The target is glutathione S-transferase from Actinomycetes, possibly a single domain of it: MTFTADVLVHLCGAEQWAQARRDGAISPADGAEFIHLSSPGQVHLPANRLFRGRRDLVLLHIDPARLDAPVRWEPGVATDPESMLFPHLYGTLPVAAVTRVTAYPPDPDGGFAPIGPAQGPSPEST

The starting antibody Fv, numbered sequentially along each chain, is: VH: QITLKESGPTLVKPTQTLTLTCTVSGFSLTVYFVNWIRQPPGKALEWLGVIYSSEYTSYNAAFMSRLTITKDNSKNQVVLTMNNMDPVDTATYYCAREMITPSSFIFDYWGQGTLVTVSS VL: DIQMTQSPSSLSASVGDRVTITCKASQDINDDLAWYQQKPGKAPKLLIYDAKHRFTGVPDRFSGSGYGTDFTFTISSLQPEDIATYFCQQISGKEDTFGQGTKLEIK

The two are predicted to dock like this:
């Protein structure tokens, strides 16, 4: 799928990022074919679905032009509406594709707020 | 107050195994990562390895065949074991806490260091 | 591995002087660089991270700048307590590497 240059994000734990920095890349989990990515405007959805209350999460900001593997926009889970698609990276995520890392703490109630139209220096879509 | 303290000082004969214990206070080993770094006399620091909160480890390739890092979260202890010591391994050994995001990989608190001397 | 070339190896300066130390990386490391102070017989102390951000409690006379391969550490007005060896660390590669250090002395 061809996709124009928007920033993508990857949600992971701080330890997973620390390990990835030394390994040079993040690989799909054992048995998985892809890495879950998000657009900035949707990342709070998987954060709230899967990681509620976790205080050790980070966002990896990704330049899609630096990815070597294909990105496919697919449902995040089987029960997602057909209109709710997430970018799935079918391969490894090279550390060189990560342009910025930001902390992503929950609100006091354990929920995760949406990040703005672009978090940090990412271009806005208008 | 965040502190780290290495055991020692230690005199080790060539071929023997070095064991160093880093005792930490003021933070949890279930949250933070601890690194071992050494400094040979008059030389640059050398990163040896890290143990993560999950107990996963990563080692400098130059040392990984003889290096093991373990920990006991309940005792606040991180243990370095290095086999087959050689006189070139004479150095001050430090344990250090790794900063957590956004600046992981940088060591915000260090122990005072411990001298390890390897000689016959 | 990424090699860090630090200069000068030693430096003499007077109290009140501006002091500048440089590190050059063998490849692009973006801003993934830290600066440490190490006094004789003591552990290193973190001063600067991400090339330009002062760590908590570090006096504002200490600063850093740079991006890519060329990095600068500055003490704007040298104080007597600043006598130490200063060194950089890169964190971009699999294995951290450090500069050999700059020994700073008072004239």
């Amino acid at each position: 799928m061809t996709f124009t240059a928007d920033v993508l994000v990857h949600l992971c734990g701080a330890e997973q990022w620390a390990q990835a920095r030394r390994d040079g890349a993040i690989s799909p989990a054992d048995g998985a074919e892809f890495i879950h990515l998000s657009s900035p405007g949707q990342v709070h959805l998987p954060a709230n679905r899967l990681f509620r209350g976790r205080r050790d999460l980070v966002l990896l900001h990704i330049d899609p032009a630096r990815l070597d593997a294909p990105v496919r926009w697919e449902p995040g889970v089987a029960t997602d509406p057909e209109s709710m698609l997430f970018p799935h990276l079918y391969g490894t995520l090279p550390v060189a594709a990560v342009t910025r890392v930001t902390a992503y703490p929950p609100d006091p109630d354990g929920g995760f707020a949406p990040i703005g139209p672009a978090q940090g220096p990412s271009p806005e879509s208008t | 107050q965040i502190t780290l303290k290495e055991s020692g000082p230690t005199l080790v004969k060539p071929t023997q195994t070095l064991t160093l214990t880093c005792t930490v206070s003021g933070f949890s080993l279930t949250v933070y990562f601890v690194n071992w770094i050494r400094q040979p006399p008059g030389k640059a620091l050398e990163w040896l390895g890290v143990i993560y909160s999950s107990e996963y480890t990563s080692y400098n390739a130059a040392f990984m065949s003889r290096l093991t890092i373990t920990k006991d979260n309940s005792k606040n202890q991180v243990v370095l074991t290095m086999n087959n010591m050689d006189p070139v391994d004479t150095a001050t050994y430090y344990c250090a806490r790794e900063m957590i995001t956004p600046s992981s990989f940088i060591f915000d608190y260090w122990g005072q260091g411990t001298l390890v001397t390897v000689s016959s | 591995d990424i090699q860090m070339t630090q200069s000068p190896s030693s430096l003499s300066a007077s109290v009140g002087d501006r002091v500048t130390i440089t590190c050059k990386a063998s490849q692009d490391i973006n801003d993934d660089l830290a600066w440490y102070q190490q006094k004789p017989g003591k552990a290193p102390k973190l001063l600067i991270y991400d090339a330009k951000h002062r760590f908590t409690g570090v006096p504002d006379r200490f600063s850093g700048s740079g991006y890519g391969t060329d990095f600068t550490f500055t003490i704007s007005s040298l104080q007597p307590e600043d006598i130490a060896t200063y060194f950089c660390q890169q964190i971009s590669g699999k294995e951290d590497t450090f500069g050999q250090g700059t020994k700073l002395e008072i004239k």

All structures described here, and all gains, losses and neutral effects, are computed rather than measured.

Round 1 makes the heavy swaps N35G and S53R. Heavy Asn35 grazes target Arg22, and heavy Ser53 hydrogen-bonds to target Glu15. The pair is predicted to diminish binding greatly, so the starting design remains the reference. Heavy Arg53 forms salt bridges with target Glu15 and Asp56, while target Arg22 gains one with heavy Glu98 but loses a backbone hydrogen bond with light Lys94. Glycine may loosen the binding site more than the new charge pairs can offset.

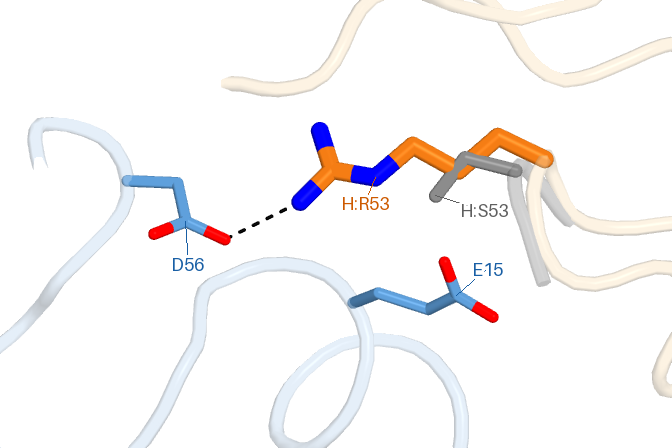
Heavy S53R near target Glu15 and Asp56, with the old side chain gray, the new one orange and target residues blue. Here and below, any dashes link polar atoms that lie close in one sampled model; the discussion ignores those that don't recur across predictions.

Round 2 combines heavy V50E with light D96G. The valine brushes target Arg22, with which the aspartate forms a salt bridge. The calculation strongly disfavors this variant. No reliable pose emerges, but removing the arginine's charge partner is a plausible cause.

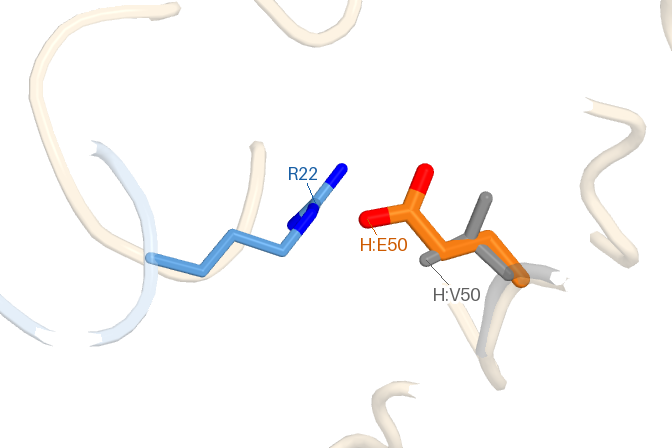
Heavy V50E overlaid on the reference pose, beside target Arg22.

Round 3 tests heavy E98Q and light S92I. The glutamate lightly contacts target Ala18 and Arg22, and the serine grazes target Arg21. These swaps are expected to reduce affinity sharply. The antibody cannot be placed with confidence, so contacts offer no explanation.

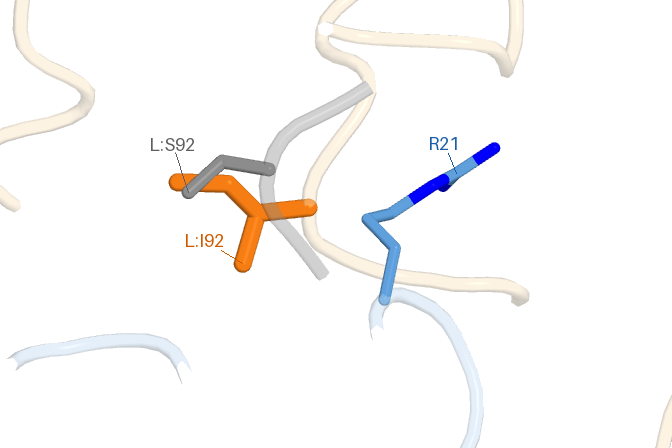
Light S92I overlaid on the reference pose, beside target Arg21.

Round 4 introduces heavy I106S and light N30L, replacing residues with no stable target contact. The pair is predicted to boost binding and becomes the reference. Heavy Ser106 stays off the target, and light Leu30 just reaches target Val98. Elsewhere, heavy Pro102 and Ser103 settle against target Asp56 and Val101, respectively, and heavy Ser53 adds a backbone hydrogen bond to target Glu15. The benefit may be indirect, through a better-seated heavy CDR3 loop.

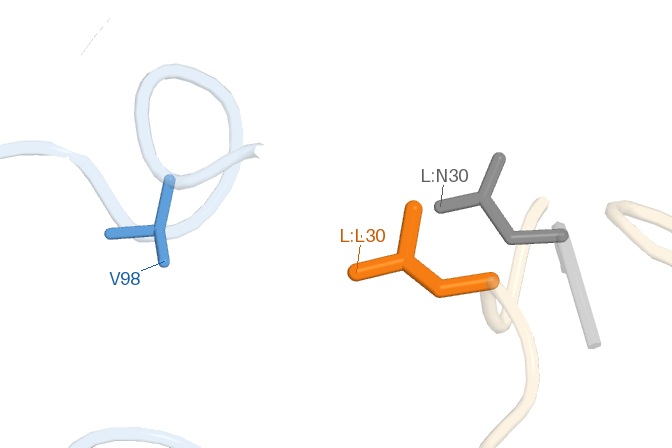
Light N30L beside target Val98.

Round 5 pairs heavy I100F with light S92F. The isoleucine has no lasting contact, while the serine skims target Arg21 and Arg22. Binding is predicted to diminish markedly. In a different pose, light Phe92 lies against target Val58, Val101, Thr102 and Ala103 and makes a backbone hydrogen bond to target Trp17. This largely nonpolar strand patch suits a ring, but reaching it from the light chain may compromise the overall fit.

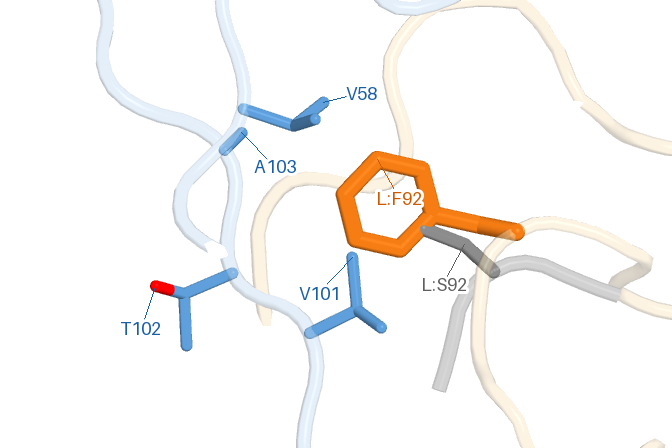
Light S92F with target Val58, Val101, Thr102 and Ala103, the old binder overlaid on the new pose.

Round 6 makes heavy Y56N and light I91L. The tyrosine rests on target Gln19, and the isoleucine meets target Arg21 through packing and a backbone hydrogen bond. The combination is disfavored by the calculation. Heavy Asn56 hydrogen-bonds to target Glu15, while light Leu91 keeps only the backbone bond. Heavy Pro102 and Ser103 also lose packing, suggesting that one new polar contact cannot replace the surface given up.

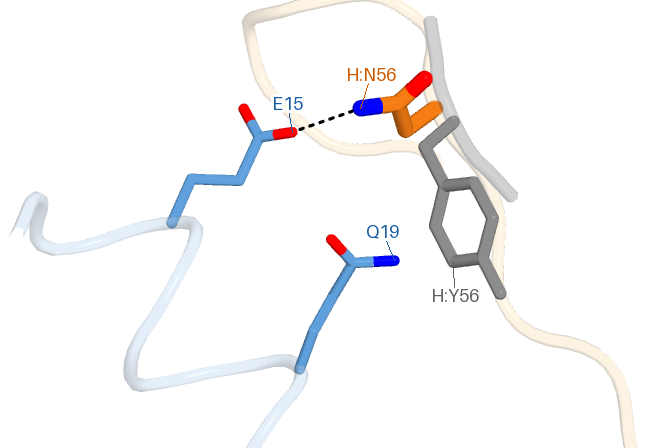
Heavy Y56N with target Glu15 and Gln19.

Round 7 again replaces the tyrosine resting on target Gln19, joining heavy Y56N to heavy I100F at a noncontacting position. This is expected to reduce affinity. Heavy Asn56 again bonds to target Glu15, heavy Phe100 merely grazes target Ala14, and heavy Pro102 moves from target Asp56 to Val58 and Thr102. The missing tyrosine is a suspect shared with round 6, though neither round isolates it.

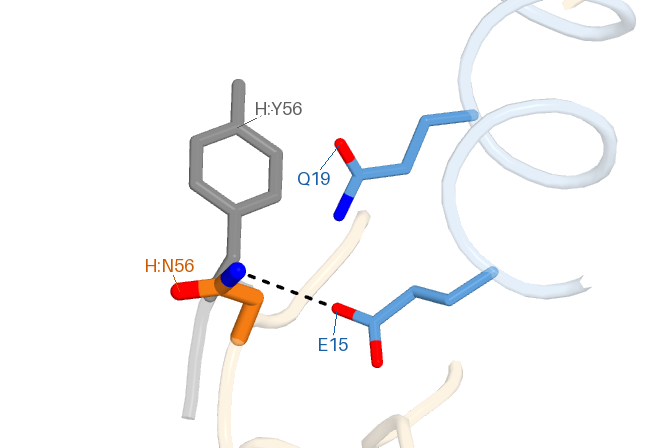
Heavy Y56N in round 7, beside target Glu15 and Gln19.

Round 8 combines heavy I100F with light I29V and S92F. Of the old residues, only the serine touches the target, faintly, at Arg21 and Arg22. The set is strongly disfavored by the calculation. The pose shifts, with light Phe92 on target Val101, Thr102 and Ala103 and the other new residues unengaged. Heavy-chain contacts with target Glu15, Ala18 and Asp56 are lost, again suggesting that the light-chain ring pulls the antibody out of place.

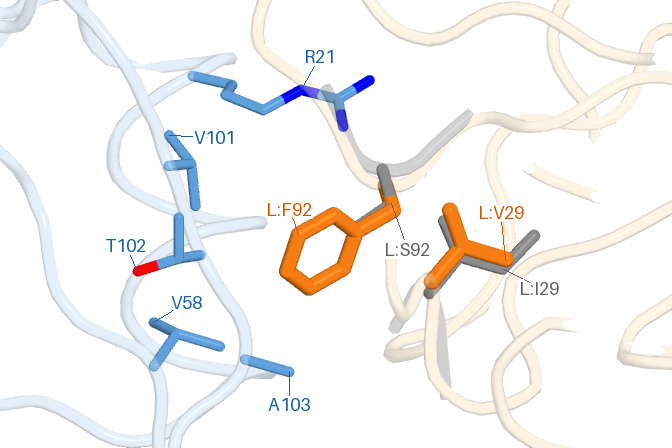
Light S92F and I29V with target Arg21, Val58 and Val101 to Ala103, the old binder overlaid on the new pose.

Round 9 makes heavy M99V, I100F and P102Q. The methionine brushes target Ala14, the isoleucine has no stable partner, and the proline lies against target Asp56. Together the swaps are expected to enhance affinity, and all three enter the reference. Heavy Val99 makes no lasting contact, but heavy Phe100 covers target Val58, Val101, Thr102 and Ala103, and heavy Gln102 hydrogen-bonds backbone to backbone with that alanine. Heavy Glu98 gains a salt bridge to target Arg21, and light Leu30 meets target Thr99. The same phenylalanine missed this patch in earlier rounds, so its neighbors probably matter: removing proline frees the backbone and supplies an amide hydrogen, which may let the loop align with the strand.

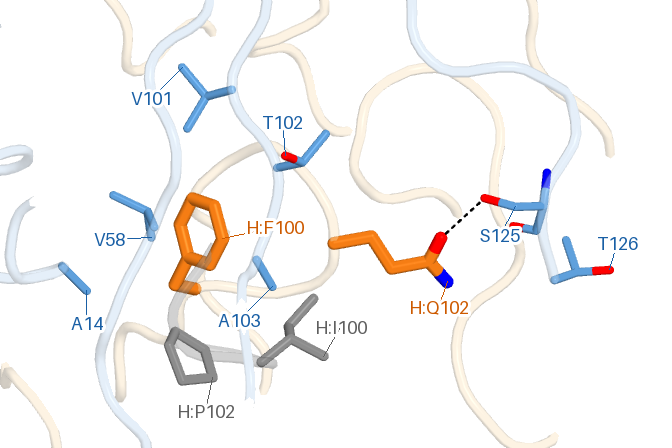
Heavy P102Q and I100F near target Ala14, Val58 and Val101 to Ala103, the old binder overlaid on the new pose.

Round 10 tests heavy Q102E with light H53N and S92Q. The glutamine bonds to the backbone of target Ala103, the histidine is unengaged, and the serine grazes target Arg21. Predicted binding is essentially unchanged, and the reference stands. Heavy Glu102 keeps the bond, which needs no side-chain atoms, and light Gln92 leans on target Arg21 without evident net benefit.

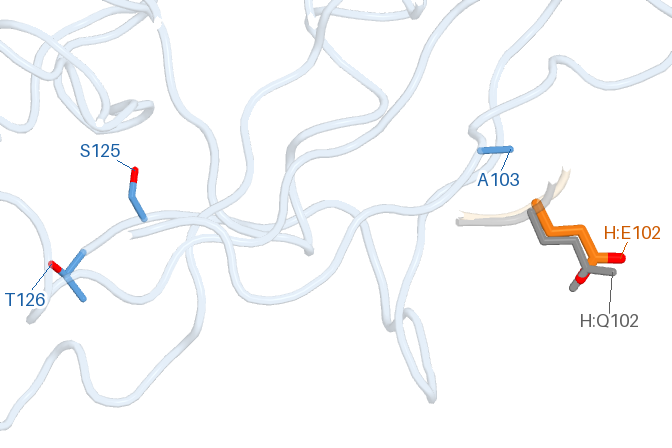
Heavy Q102E with target Ala103, Ser125 and Thr126.

Round 11 introduces heavy F100V and S103L with light K52F. The phenylalanine covers the strand patch, while the serine and lysine skim target Val101 and Glu124, respectively. Affinity is expected to be greatly reduced. The pose shifts: heavy Val100 sits on target Ala14, heavy Leu103 lies along target Val98 to Arg100, and light Phe52 finds no partner. The backbone bond to target Ala103 disappears, perhaps because valine is too short to anchor the loop there.

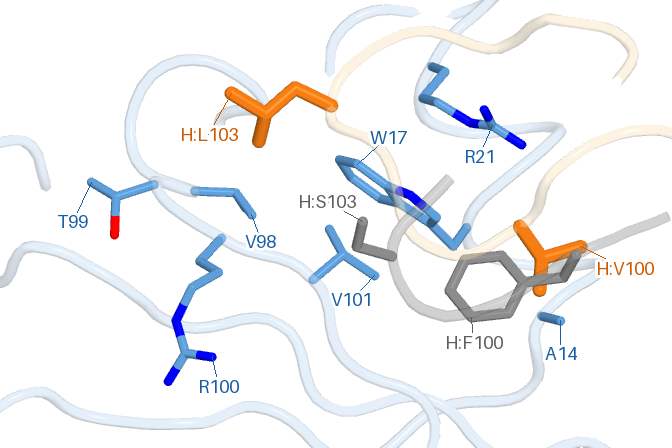
Heavy F100V and S103L with target Ala14, Trp17, Arg21 and Val98 to Val101.

Round 12 makes heavy Y52F, F100L and S103N. The tyrosine lies across target Glu15, Ala18 and Gln19 and hydrogen-bonds to Arg22; the phenylalanine covers the strand patch, whose edge the serine brushes. These swaps are predicted to diminish binding. Heavy Phe52 keeps the packing but lacks the bonding hydroxyl, heavy Leu100 reaches only target Ala14 and Val58, and heavy Asn103 remains peripheral. Both the lost bond and the thinner strand coverage may contribute.

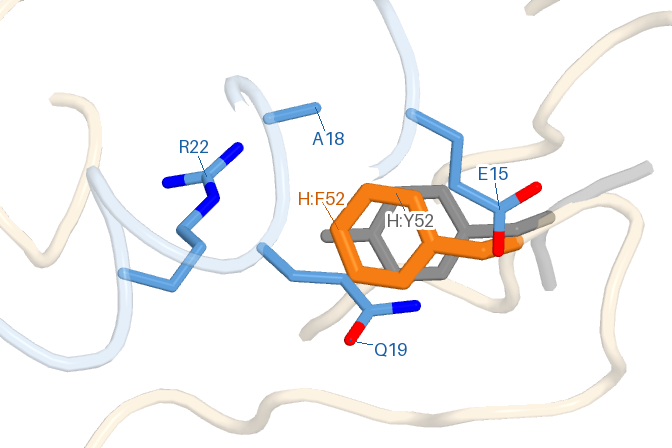
Heavy Y52F with target Glu15, Ala18, Gln19 and Arg22.

Round 13 combines heavy Y52K with light L30I and G93M. The tyrosine spans the target helix from Glu15 to Arg22, the leucine contacts target Thr99, and the glycine skims target Arg21 and Arg22. The calculation heavily disfavors the variant. No dependable pose results; lysine may be a poor substitute for a flat ring, especially near positively charged target Arg22.

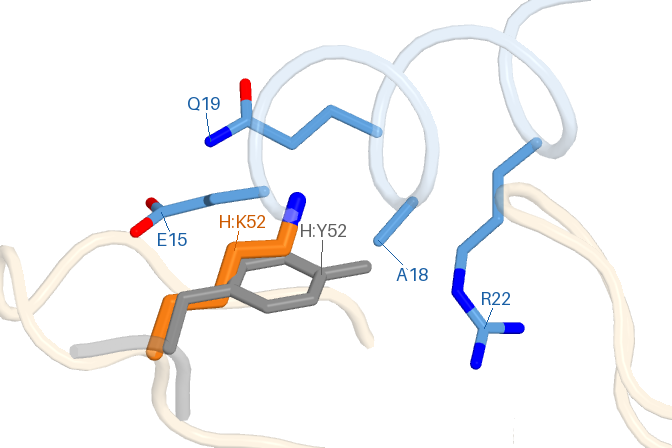
Heavy Y52K overlaid on the reference pose, with target Glu15, Ala18, Gln19 and Arg22.

Round 14 tests light I91L and E95L. The isoleucine packs against and bonds to target Arg21, and the glutamate grazes target Arg22. The expected effect on affinity is neutral, and neither swap is kept. Light Leu91 retains the backbone bond without the packing, light Leu95 remains marginal, and light Leu30 leaves target Thr99. Those packing contacts appear dispensable here.

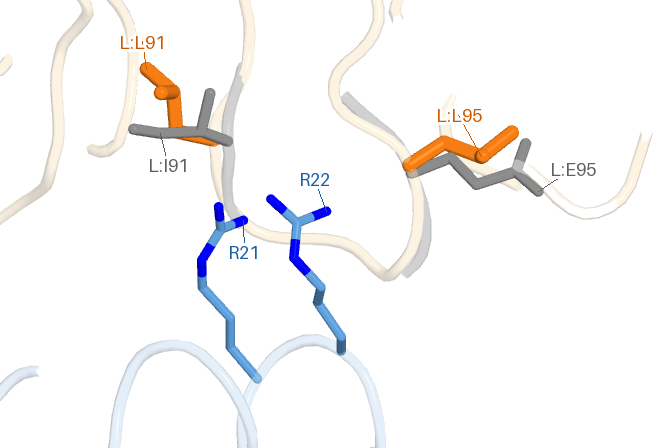
Light I91L and E95L with target Arg21 and Arg22.

Round 15 makes heavy Q102E, at the backbone link to target Ala103, and light H53N, at a noncontacting position. The calculation shows no clear preference, leaving the reference in place. Heavy Glu102 now only brushes target Val101 to Ala103. The contacts do not explain why losing the bond costs so little.

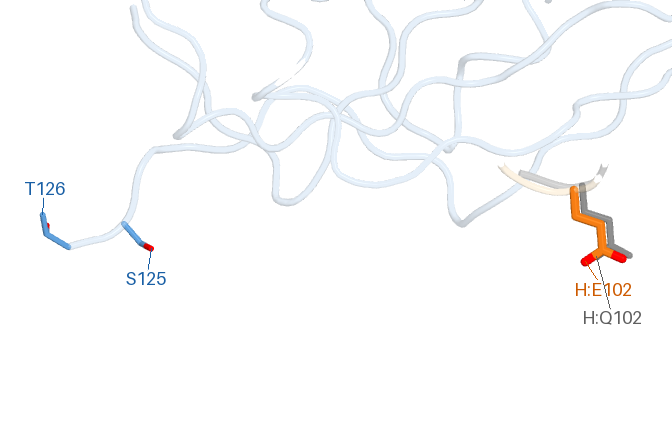
Heavy Q102E with target Ser125 and Thr126.

Round 16 pairs light I91L with S92Y, replacing a close and a faint contact with target Arg21, respectively. The pair is expected to reduce affinity. Light Leu91 keeps its backbone bond, and light Tyr92 reaches target Val95. Since the leucine was tolerated in round 14, the tyrosine is the likelier liability, echoing phenylalanine at this position.

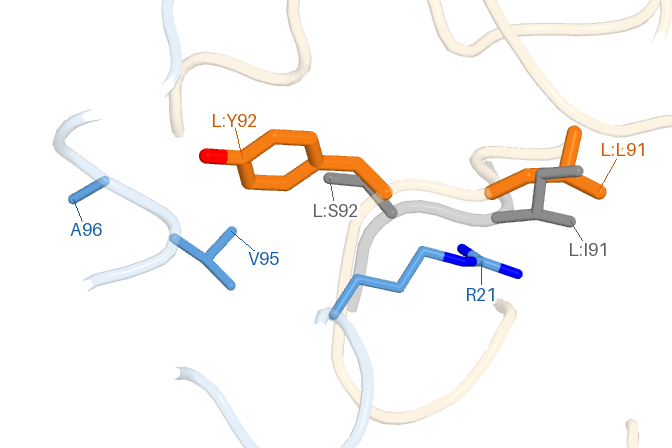
Light I91L and S92Y with target Arg21, Val95 and Ala96.

Round 17 introduces heavy Y56D and F105L with light L30D. The tyrosine rests on target Gln19, the phenylalanine on target Ala14, Trp17 and Ala18, and the leucine on target Thr99. The swaps are predicted to diminish binding severely. In a shifted pose, heavy Asp56 hydrogen-bonds to target Gln19 but approaches target Glu15, heavy Leu105 only grazes target Arg21, and light Asp30 disengages. Charge repulsion and lost nonpolar packing probably compound each other.

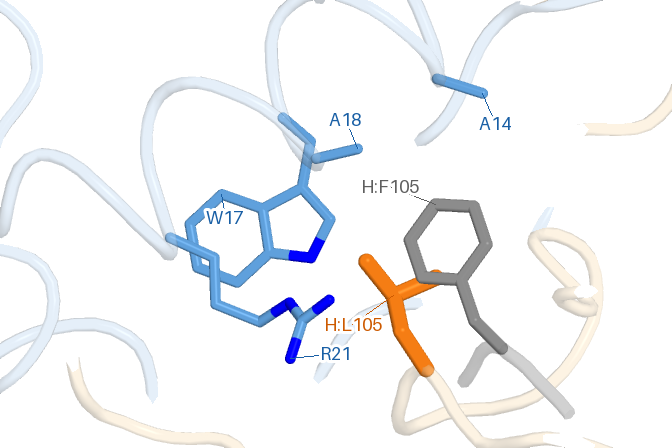
Heavy F105L with target Ala14, Trp17, Ala18 and Arg21.

The best design is the round 9 reference, carrying heavy M99V, I100F, P102Q and I106S with light N30L. It has a confidently modelled interface and is predicted to bind far better than the start: VH: QITLKESGPTLVKPTQTLTLTCTVSGFSLTVYFVNWIRQPPGKALEWLGVIYSSEYTSYNAAFMSRLTITKDNSKNQVVLTMNNMDPVDTATYYCAREVFTQSSFSFDYWGQGTLVTVSS VL: DIQMTQSPSSLSASVGDRVTITCKASQDILDDLAWYQQKPGKAPKLLIYDAKHRFTGVPDRFSGSGYGTDFTFTISSLQPEDIATYFCQQISGKEDTFGQGTKLEIK

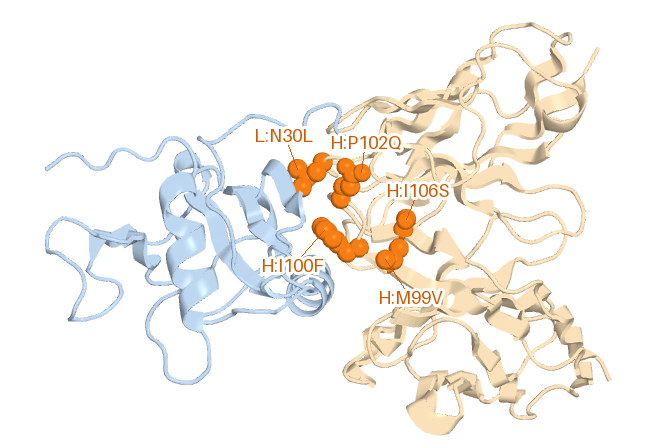
The final complex, with the target pale blue, the antibody pale orange and side chains that differ from the start as orange spheres.

The predictions favor a binder that holds the target helix from Ala14 to Arg22 while covering the neighboring strands. On the helix, they favor aromatic rings at heavy Tyr52, Tyr56 and Phe105, with small hydrogen-bonding residues at heavy Ser53 and Ser54 facing target Glu15. Target Arg21 and Arg22 take acidic partners, heavy Glu98 and light Asp96, plus backbone bonds with light Ile91 and Lys94. The strand patch of target Val58 and Val101 to Ala103 is best served by phenylalanine at heavy 100, in a loop with valine at 99 and glutamine or glutamate at 102. Although swaps were always tested in groups, the calculations argue against rings at light 92, smaller side chains at heavy 56, 100 or 105, removal of the arginines' acidic partners, and like charges near target Glu15 or Arg22.